Ribonuclease VapC is the RNA-cleaving toxin of a bacterial toxin–antitoxin system. The site studied here combined a largely nonpolar helical surface with an adjoining loop, both bordered by arginines.

Target sequence: MILDTNAVSALLAGQNGSLHRILDGADQHHLPLPVIAEYQYGLLRLPRPQRLQSLFRRLEADSIVLLPDRTTADVYATVRQELKTKGQPISENDVWIAALSRQFDLEVVSQDAHFDHVPRIRRISW

Starting design, a three-helix minibinder of 65 residues: MNARQRRKARVLQAKYLKAWHAYNKSSTDKTEEDARDAYDEAEAYYVSEGLDNEFNAFLLEVIAQ

Here is the predicted structure of the unmutated complex.
Amino acid sequence: MILDTNAVSALLAGQNGSLHRILDGADQHHLPLPVIAEYQYGLLRLPRPQRLQSLFRRLEADSIVLLPDRTTADVYATVRQELKTKGQPISENDVWIAALSRQFDLEVVSQDAHFDHVPRIRRISW
Amino acid sequence: MNARQRRKARVLQAKYLKAWHAYNKSSTDKTEEDARDAYDEAEAYYVSEGLDNEFNAFLLEVIAQ
């Protein structure tokens, strides 16, 4: 399964009940590069980043980092076109996350219902 | 969090957010020092009350802005 930004935030804030059970049911969780980039940018904006940086490093060490490749670019273009045709755009980073989900056949753990607009991916919410 | 904790936390959060916004708008030695001081005050309170997770949640909301 793939962790979206809001799932990572819930884990770092001291996950409870529902999210913990979802993650315990999976062999591995994946941390997509766009989510890592969002967190690294957020940490740069803090005057004392060390607390969150330490928590994030532990999560990253327990995750498989999911990197885009050349195939991801093709899937990204297809997803973007599908959403444009439906009139249901999502953020640039969410298009990359959706493309990785489709390419690698991995569910997205997210509270963002916008992922439900993307054909042939599945979202797990808590 | 009980009502006393919520009241104190709200004051500390507002102080930090004001200092943090100033720091992000203009990264000077003064704005950085003010934001660090507000951070340290907030962290000390949350930790002393055993509210570490609540502090983490607050910081995560801040960087999501």

The target's helices contributed Ser9, Leu12, Ala13, Tyr39, Gly42, Leu43, Arg45, Arg51, Leu52 and Leu55 to the site, and its loops contributed Gly14, Leu46, Pro47 and Arg48. The binder's first two helices flanked the stretch from target Arg45 to Arg48, while its third lay across the nonpolar surface. All structures and binding effects were computed rather than measured.

Substitutions always refer to the binder. Each round modified the current lead, the best design up to that point, beginning with the starting design.

## Round 1: Ala35Val

Predicted binding for the Ala35Val variant seemed weaker than for the starting design, which was retained. Valine touched target Pro47 as alanine had, but the surrounding contacts rearranged. Although some new ones formed, binder Tyr23 left the proline, and binder Trp20 and Arg36 lost hydrogen bonds to the target backbone. The branched side chain may have crowded a closely fitted spot.

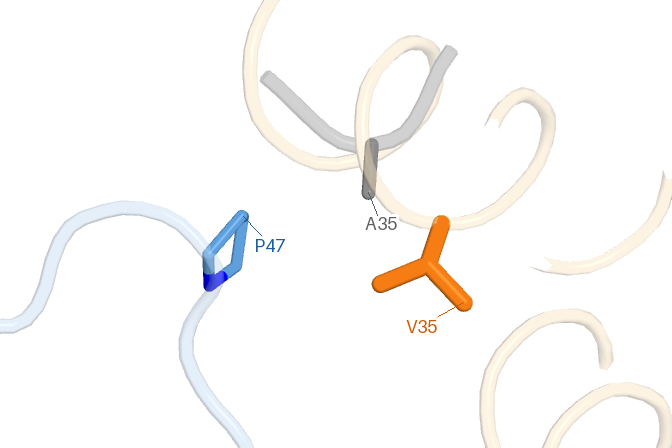
Ala35Val beside target Pro47, with the old side chain in gray, the new one in orange and target residues in blue. Throughout, dashed lines are the polar contacts of just the one model drawn; the text counts only contacts that most of the models share.

## Round 2: Leu59Tyr

With Leu59Tyr, modelled engagement with the target faded sharply, and the substitution was dropped. Leucine in the third helix had rested against target Leu52, whereas the variant could not be placed reliably. A larger, rigid ring with a hydroxyl may have been a poor fit for this aliphatic contact.

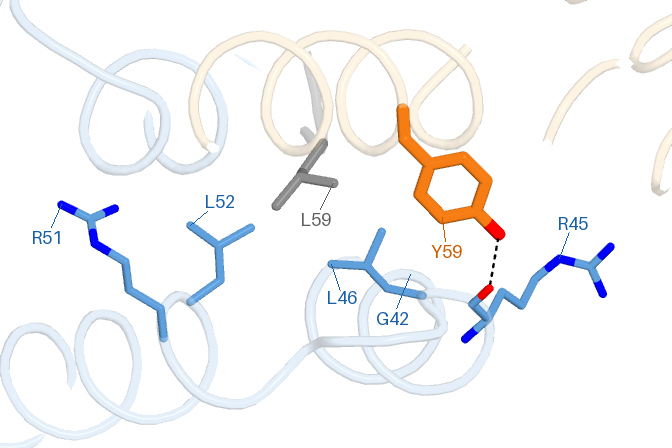
Leu59Tyr with target Leu46, Arg51 and Leu52.

## Round 3: Leu60Tyr

Computed binding worsened with Leu60Tyr, so leucine stayed. It had nestled among target Ser9, Leu12, Ala13, Tyr39 and Leu52. Tyrosine kept these partners except Ala13, suggesting that the pocket could admit a flat ring but was better matched by a branched aliphatic group.

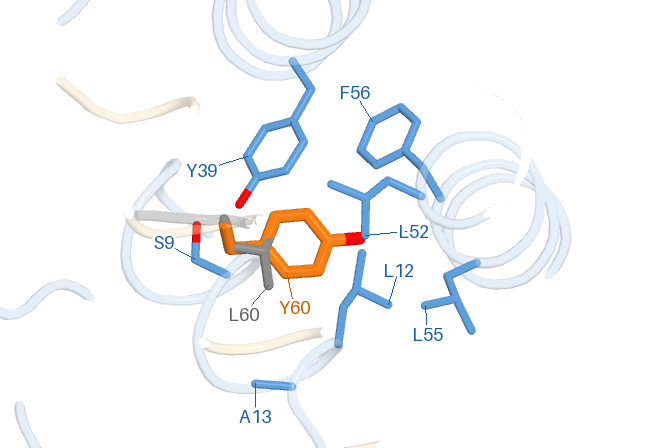
Leu60Tyr among target Ser9, Leu12, Ala13, Tyr39 and Leu52.

## Round 4: Asn24Lys and Arg36Trp

The binder carrying Asn24Lys and Arg36Trp was predicted to fall far short of the current lead and was set aside. Lys24 lost the asparagine's hydrogen bond to the backbone of target Arg45. Trp36 still touched target Pro47 and Arg48 and removed a like-charge pairing with the latter, but gave up the hydrogen bond to the proline's backbone. Binder Tyr23 and Ala35 also left the proline. New contacts from binder Tyr39 and Val62 apparently did not compensate.

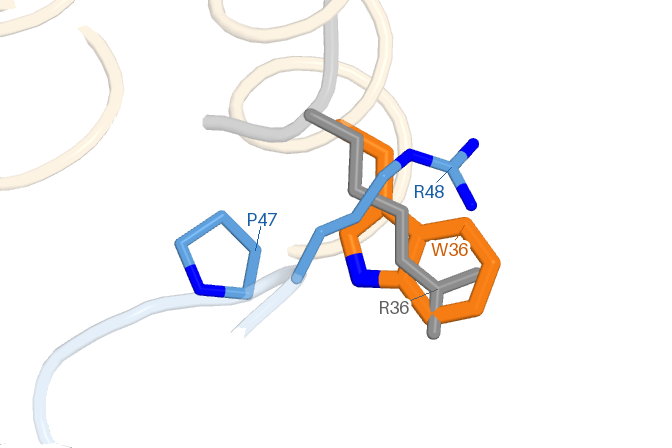
Arg36Trp with target Pro47 and Arg48.

## Round 5: Asp40Glu

For Asp40Glu, predicted binding was weaker than that of the current lead, and aspartate was kept. Glutamate preserved the salt bridge to target Arg48 but no longer lay snugly against it, and binder Arg36 lost its hold on target Pro47. Since the charge was unchanged, the extra methylene probably disturbed the local fit.

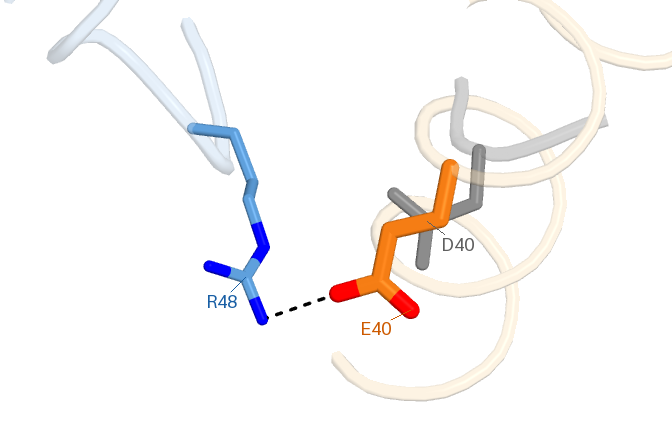
Asp40Glu with target Arg48.

## Round 6: Ala3Pro and Trp20Phe

Modelled binding strength seemed higher with Ala3Pro and Trp20Phe, and this variant became the current lead. Position 3 had no persistent target contact in either form. Phe20 gave up the tryptophan's hydrogen bond to the backbone of target Arg45, but lay along Arg45, Leu46 and Pro47 together. That broader nonpolar fit was the likelier explanation, although the substitutions were not tested separately.

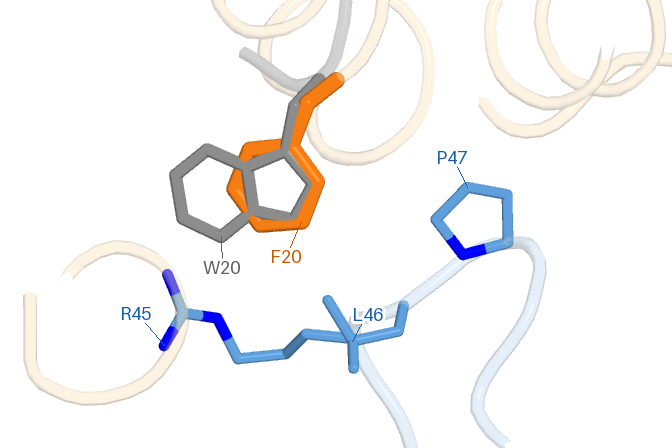
Trp20Phe with target Arg45, Leu46 and Pro47.

## Round 7: Phe20Val, Ala35Phe, Val47Ala and Ile63Val

Predicted engagement fell steeply with Phe20Val, Ala35Phe, Val47Ala and Ile63Val, and none was kept. No dependable complex emerged. The set shrank binder Phe20, Ile63 (which had met target Tyr39, Gly42 and Leu46) and Val47 (which only grazed target Arg51), while adding bulk beside target Pro47. Gaps and crowding may both have contributed.

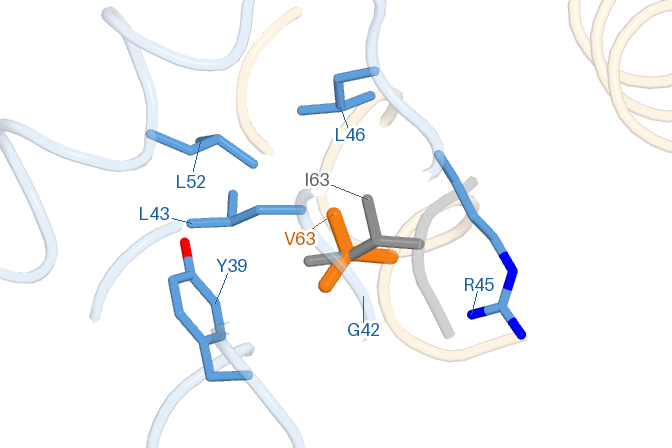
Ile63Val with target Tyr39, Gly42, Leu46 and Leu52.

## Round 8: Phe20Trp and Asn24Gln

Binding with Phe20Trp and Asn24Gln was predicted to worsen, leaving the current lead in place. Gln24 preserved the hydrogen bond to the backbone of target Arg45. The restored tryptophan touched target Arg45 and Pro47 but missed Leu46. This agreed with a preference for phenylalanine, though the longer amide could have shared the cost.

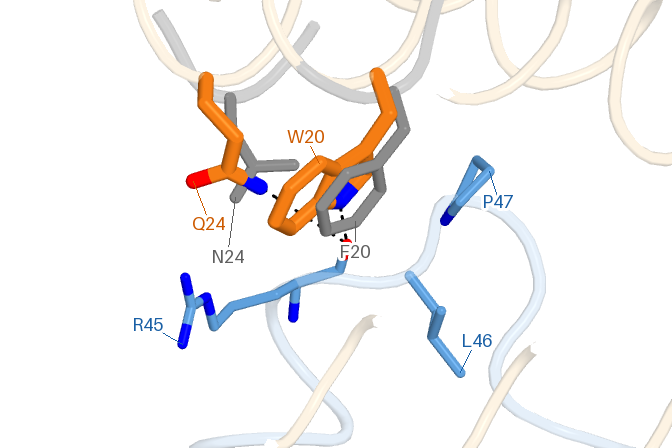
Phe20Trp and Asn24Gln with target Arg45, Leu46 and Pro47.

## Round 9: Phe20Tyr, Val47Asn, Leu59Lys and Gln65Ser

A binder with Phe20Tyr, Val47Asn, Leu59Lys and Gln65Ser greatly underperformed the current lead in computed binding and was discarded. Its position on the target was uncertain, so new contacts could not be assigned. Placing a charge where leucine had met target Leu52 was one plausible liability, and adding a hydroxyl beside the target loop was another. Binder Gln65 had bonded to target Arg45 through a backbone contact.

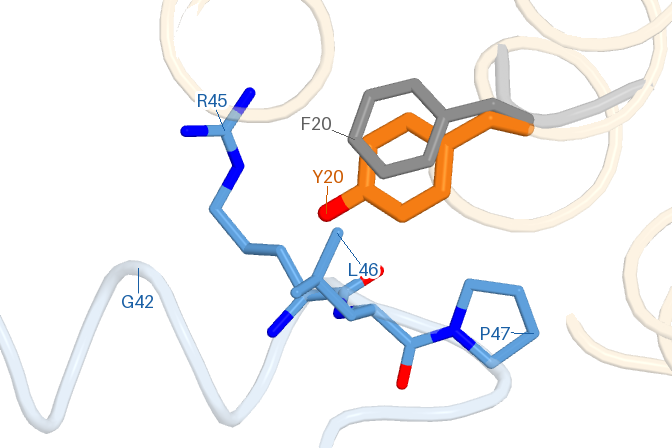
Phe20Tyr laid onto the earlier design's pose, with target Arg45, Leu46 and Pro47.

## Round 10: Tyr23Gln, Ala35Trp, Arg36Leu and Glu43Arg

The combination of Tyr23Gln, Ala35Trp, Arg36Leu and Glu43Arg had much weaker predicted binding and was not adopted. Trp35 reached across target Arg45, Leu46 and Pro47, but Gln23 lost the proline, Leu36 lost its predecessor's backbone bond and contact with target Arg48, and binder Asn24 lost its hydrogen bond. Arg43 also turned a salt bridge with target Arg51 into a meeting of like charges. These losses seemingly outweighed the tryptophan's wider reach.

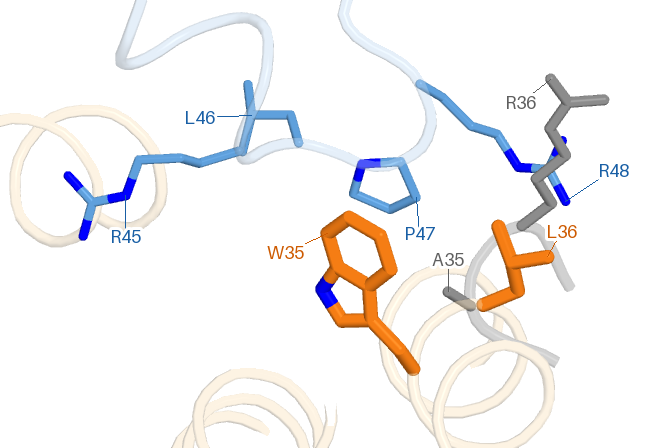
Arg36Leu and Ala35Trp with target Arg45, Leu46, Pro47 and Arg48.

## Round 11: Ala35Thr, Asp40Phe, Phe55Met and Ile63Ala

Expected binding strength was far lower with Ala35Thr, Asp40Phe, Phe55Met and Ile63Ala, so the current lead stood. The variant gave no trustworthy binding arrangement. It removed the acid paired with target Arg48, the ring beside target Arg51 and most of the side chain at binder position 63, and it added a branch beside target Pro47. Their individual costs could not be separated.

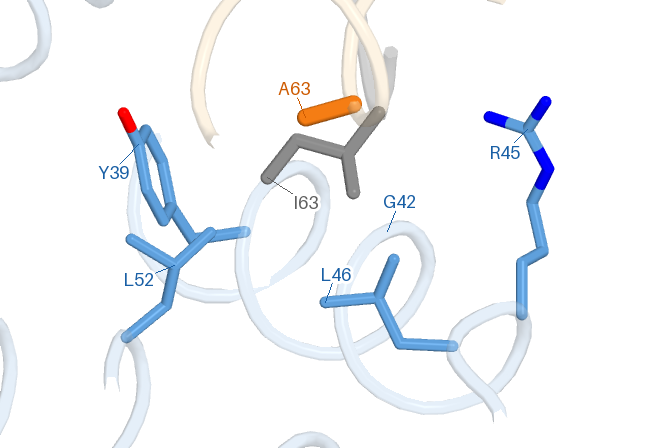
Ile63Ala laid onto the earlier design's pose, with target Tyr39, Gly42 and Leu46.

## Round 12: Phe55Trp, Asn56Asp, Ala57Asn and Val62Ala

Modelled engagement weakened with Phe55Trp, Asn56Asp, Ala57Asn and Val62Ala, and the set was dropped. Asp56 exchanged a hydrogen bond with target Arg51 for a salt bridge, and Asn57 sat more firmly against target Ala13. However, Trp55 lost target Arg51, and Ala62 lost a marginal contact with target Arg45. The binder also shifted, taking its Tyr16 and Tyr23 off target Pro47. The added charge pair apparently could not offset the altered fit.

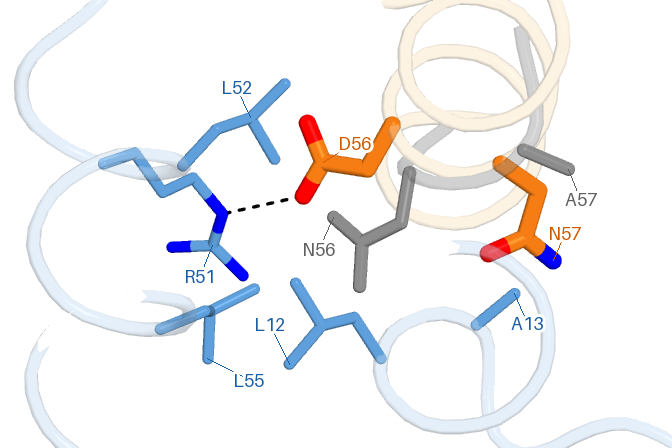
Asn56Asp and Ala57Asn with target Ala13, Arg51, Leu52 and Leu55.

## Round 13: Ala9Thr, Tyr23Trp, Asn24His and Arg36Lys

Predicted binding improved with Ala9Thr, Tyr23Trp, Asn24His and Arg36Lys, and all four entered the current lead. Where tyrosine had touched only target Pro47, Trp23 covered Arg45, Leu46 and Pro47, although binder Phe20 relinquished Leu46. His24 kept the bond to the backbone of target Arg45 and also lay against that residue.

Lys36 lost the arginine's backbone bond but stayed beside target Pro47 and the like-charged Arg48, and binder Tyr39 gained contact with the proline. Thr9 made no lasting contact. Fuller coverage of the loop was a plausible cause, but no single substitution could be credited.

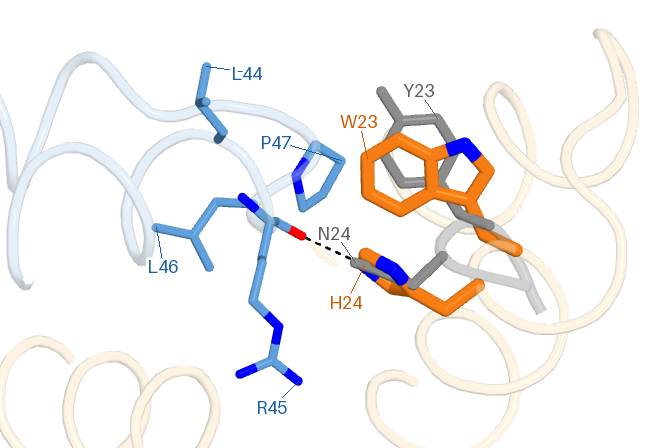
Tyr23Trp and Asn24His with target Arg45, Leu46 and Pro47.

## Round 14: His24Asp, Lys36Glu, Leu59Asp and Ile63Tyr

Carrying His24Asp, Lys36Glu, Leu59Asp and Ile63Tyr, the binder was predicted to trail the current lead by a wide margin and was rejected. Asp24 lost target Arg45, and Glu36 formed no salt bridge despite touching target Arg48. Asp59 set a carboxylate against target Leu52, where shedding water would probably be costly. Tyr63 reached more of the nonpolar surface and bonded to the backbone of target Tyr39, but lost the backbone bond with target Arg45. Adding acids near an arginine-rich site was evidently not enough.

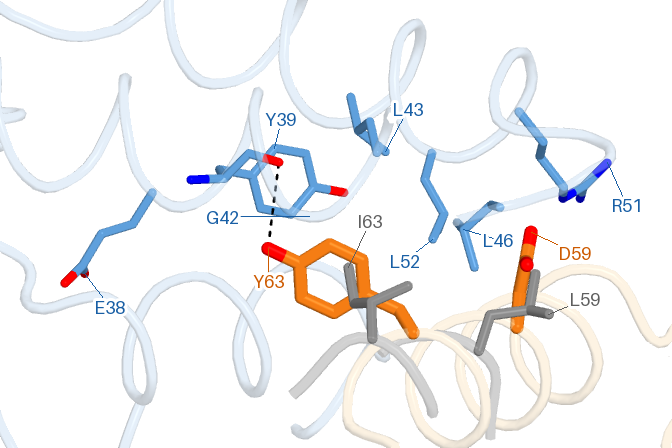
Ile63Tyr and Leu59Asp with target Tyr39, Gly42, Leu43, Leu46 and Leu52.

## Round 15: Arg10Ala

Computed binding for Arg10Ala was about on par with that of the current lead, which was retained. Neither side chain at this first-helix position held a contact with the target, consistent with the neutral result. Binder Asn56 gained a contact with target Leu52 without evident benefit.

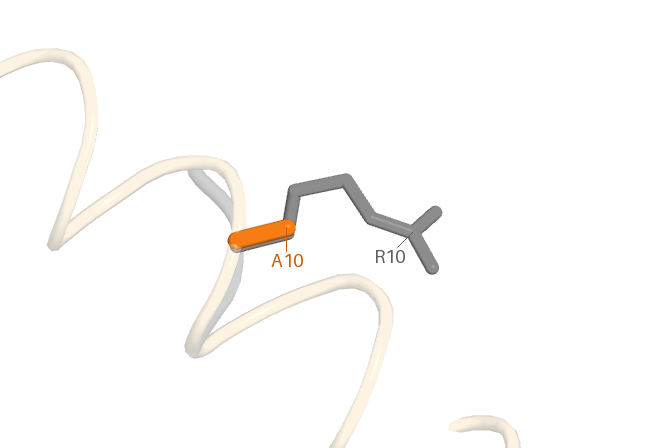
Arg10Ala, with no target residue close enough to be drawn.

## Round 16: Phe20Asp, Lys36Trp, Asp40Gln and Leu59Ile

Predicted binding strength dropped greatly with Phe20Asp, Lys36Trp, Asp40Gln and Leu59Ile, and none was carried forward. The complex could not be modelled with confidence. The set removed the ring against target Arg45, neutralized the partner of target Arg48, added bulk beside target Pro47 and reshaped the contact with target Leu52. Any of these could have contributed.

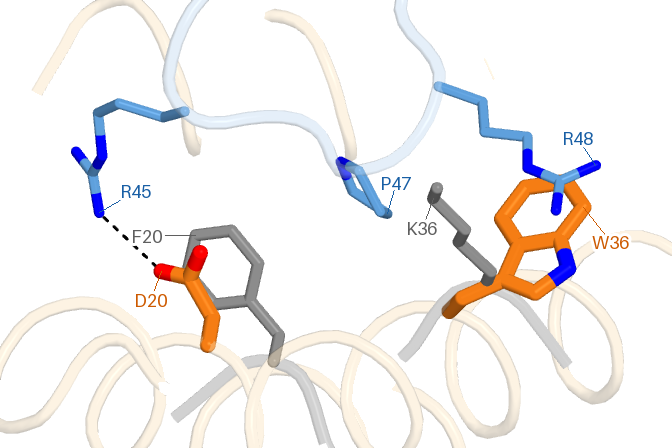
Lys36Trp and Phe20Asp with target Arg45, Pro47 and Arg48.

## Round 17: Leu59His

With Leu59His, expected engagement faded markedly, and leucine remained. Histidine touched target Leu46 as well as Leu52, while binder Tyr39 lost target Pro47. A polar ring between leucines probably made a poor substitute for a hydrocarbon side chain, however far it reached. Together with the tyrosine result, this suggested a demanding aliphatic position.

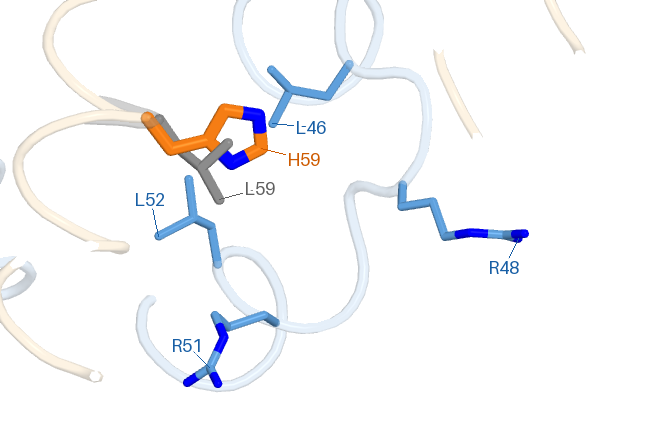
Leu59His with target Leu46, Arg48, Arg51 and Leu52.

## Round 18: Asp40Leu

Modelled binding worsened with Asp40Leu, which was not kept. Leucine still lay against target Arg48 but could not form the salt bridge. A new bond from binder Tyr39 to that arginine's backbone, and relief of its like-charge pairing with binder Lys36, did not make up the difference. Glutamate had kept the charge and leucine the close contact, so the position appeared to need both.

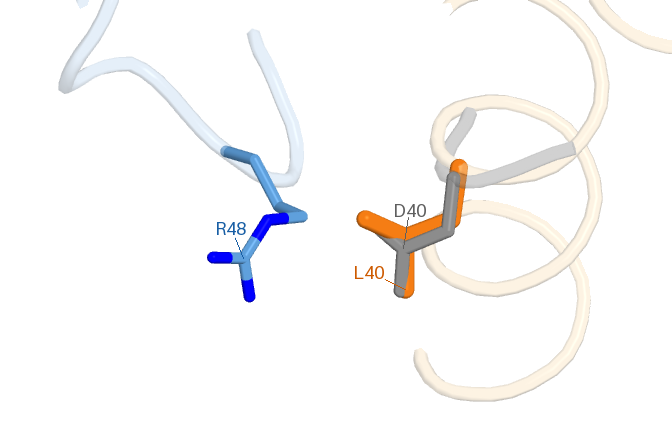
Asp40Leu with target Arg48.

## Round 19: Leu17Arg

The binder carrying Leu17Arg outperformed the current lead in predicted binding and replaced it. Neither residue at this first-helix position kept contact with the target. In the third helix, binder Asn56 traded target Leu55 for Leu52 and bonded to the backbone of target Leu12, while binder Leu59 reached target Leu46. The effect may have been indirect, but the contacts did not reveal how it arose.

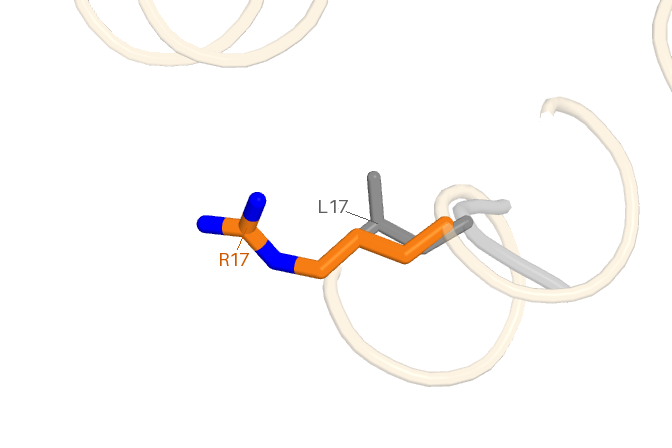
Leu17Arg, with no target residue close enough to be drawn.

## What the target favored

The best design overall carried Ala3Pro, Ala9Thr, Leu17Arg, Trp20Phe, Tyr23Trp, Asn24His and Arg36Lys. Its interface was modelled with confidence, and its predicted binding was far stronger than that of the starting design.

Final sequence: MNPRQRRKTRVLQAKYRKAFHAWHKSSTDKTEEDAKDAYDEAEAYYVSEGLDNEFNAFLLEVIAQ

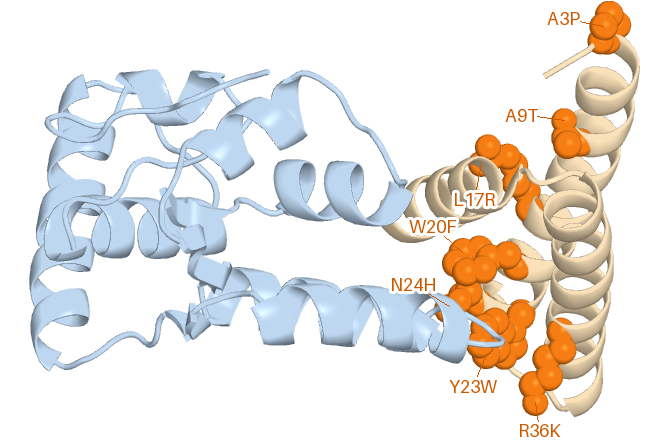
The final complex, with the target in pale blue, the binder in pale orange and side chains that differ from the start as orange spheres.

Around target Arg45, Leu46 and Pro47, the predictions favored aromatic cover from binder Tyr16, Phe20, Trp23 and Tyr39, with a small alanine at position 35. Binder His24 combined a ring contact with a hydrogen bond to the target backbone, and Lys36 was tolerated beside target Arg48. The preferences at positions 20, 23, 24 and 36 rested on combined substitutions and were therefore less certain.

On the nonpolar helical surface, the predictions favored leucine at binder positions 59 and 60. Binder Ile63 extended that aliphatic face and Asn56 supplied hydrogen bonds, though neither was varied alone. The bordering arginines were met by well-placed acids: a short Asp40 for target Arg48, and Glu43 and Asp52 for target Arg51, with binder Phe55 alongside.

The changes to avoid, as predicted here, were polar rings at binder positions 59 and 60, added bulk at 35, and a longer or uncharged side chain at 40. Combinations that put a charge at 59, removed the ring at 20, shortened 63 or reversed the charge at 43 also fared poorly. Extra contacts seemed useful only when their chemistry suited the surface and the neighboring fit was largely preserved.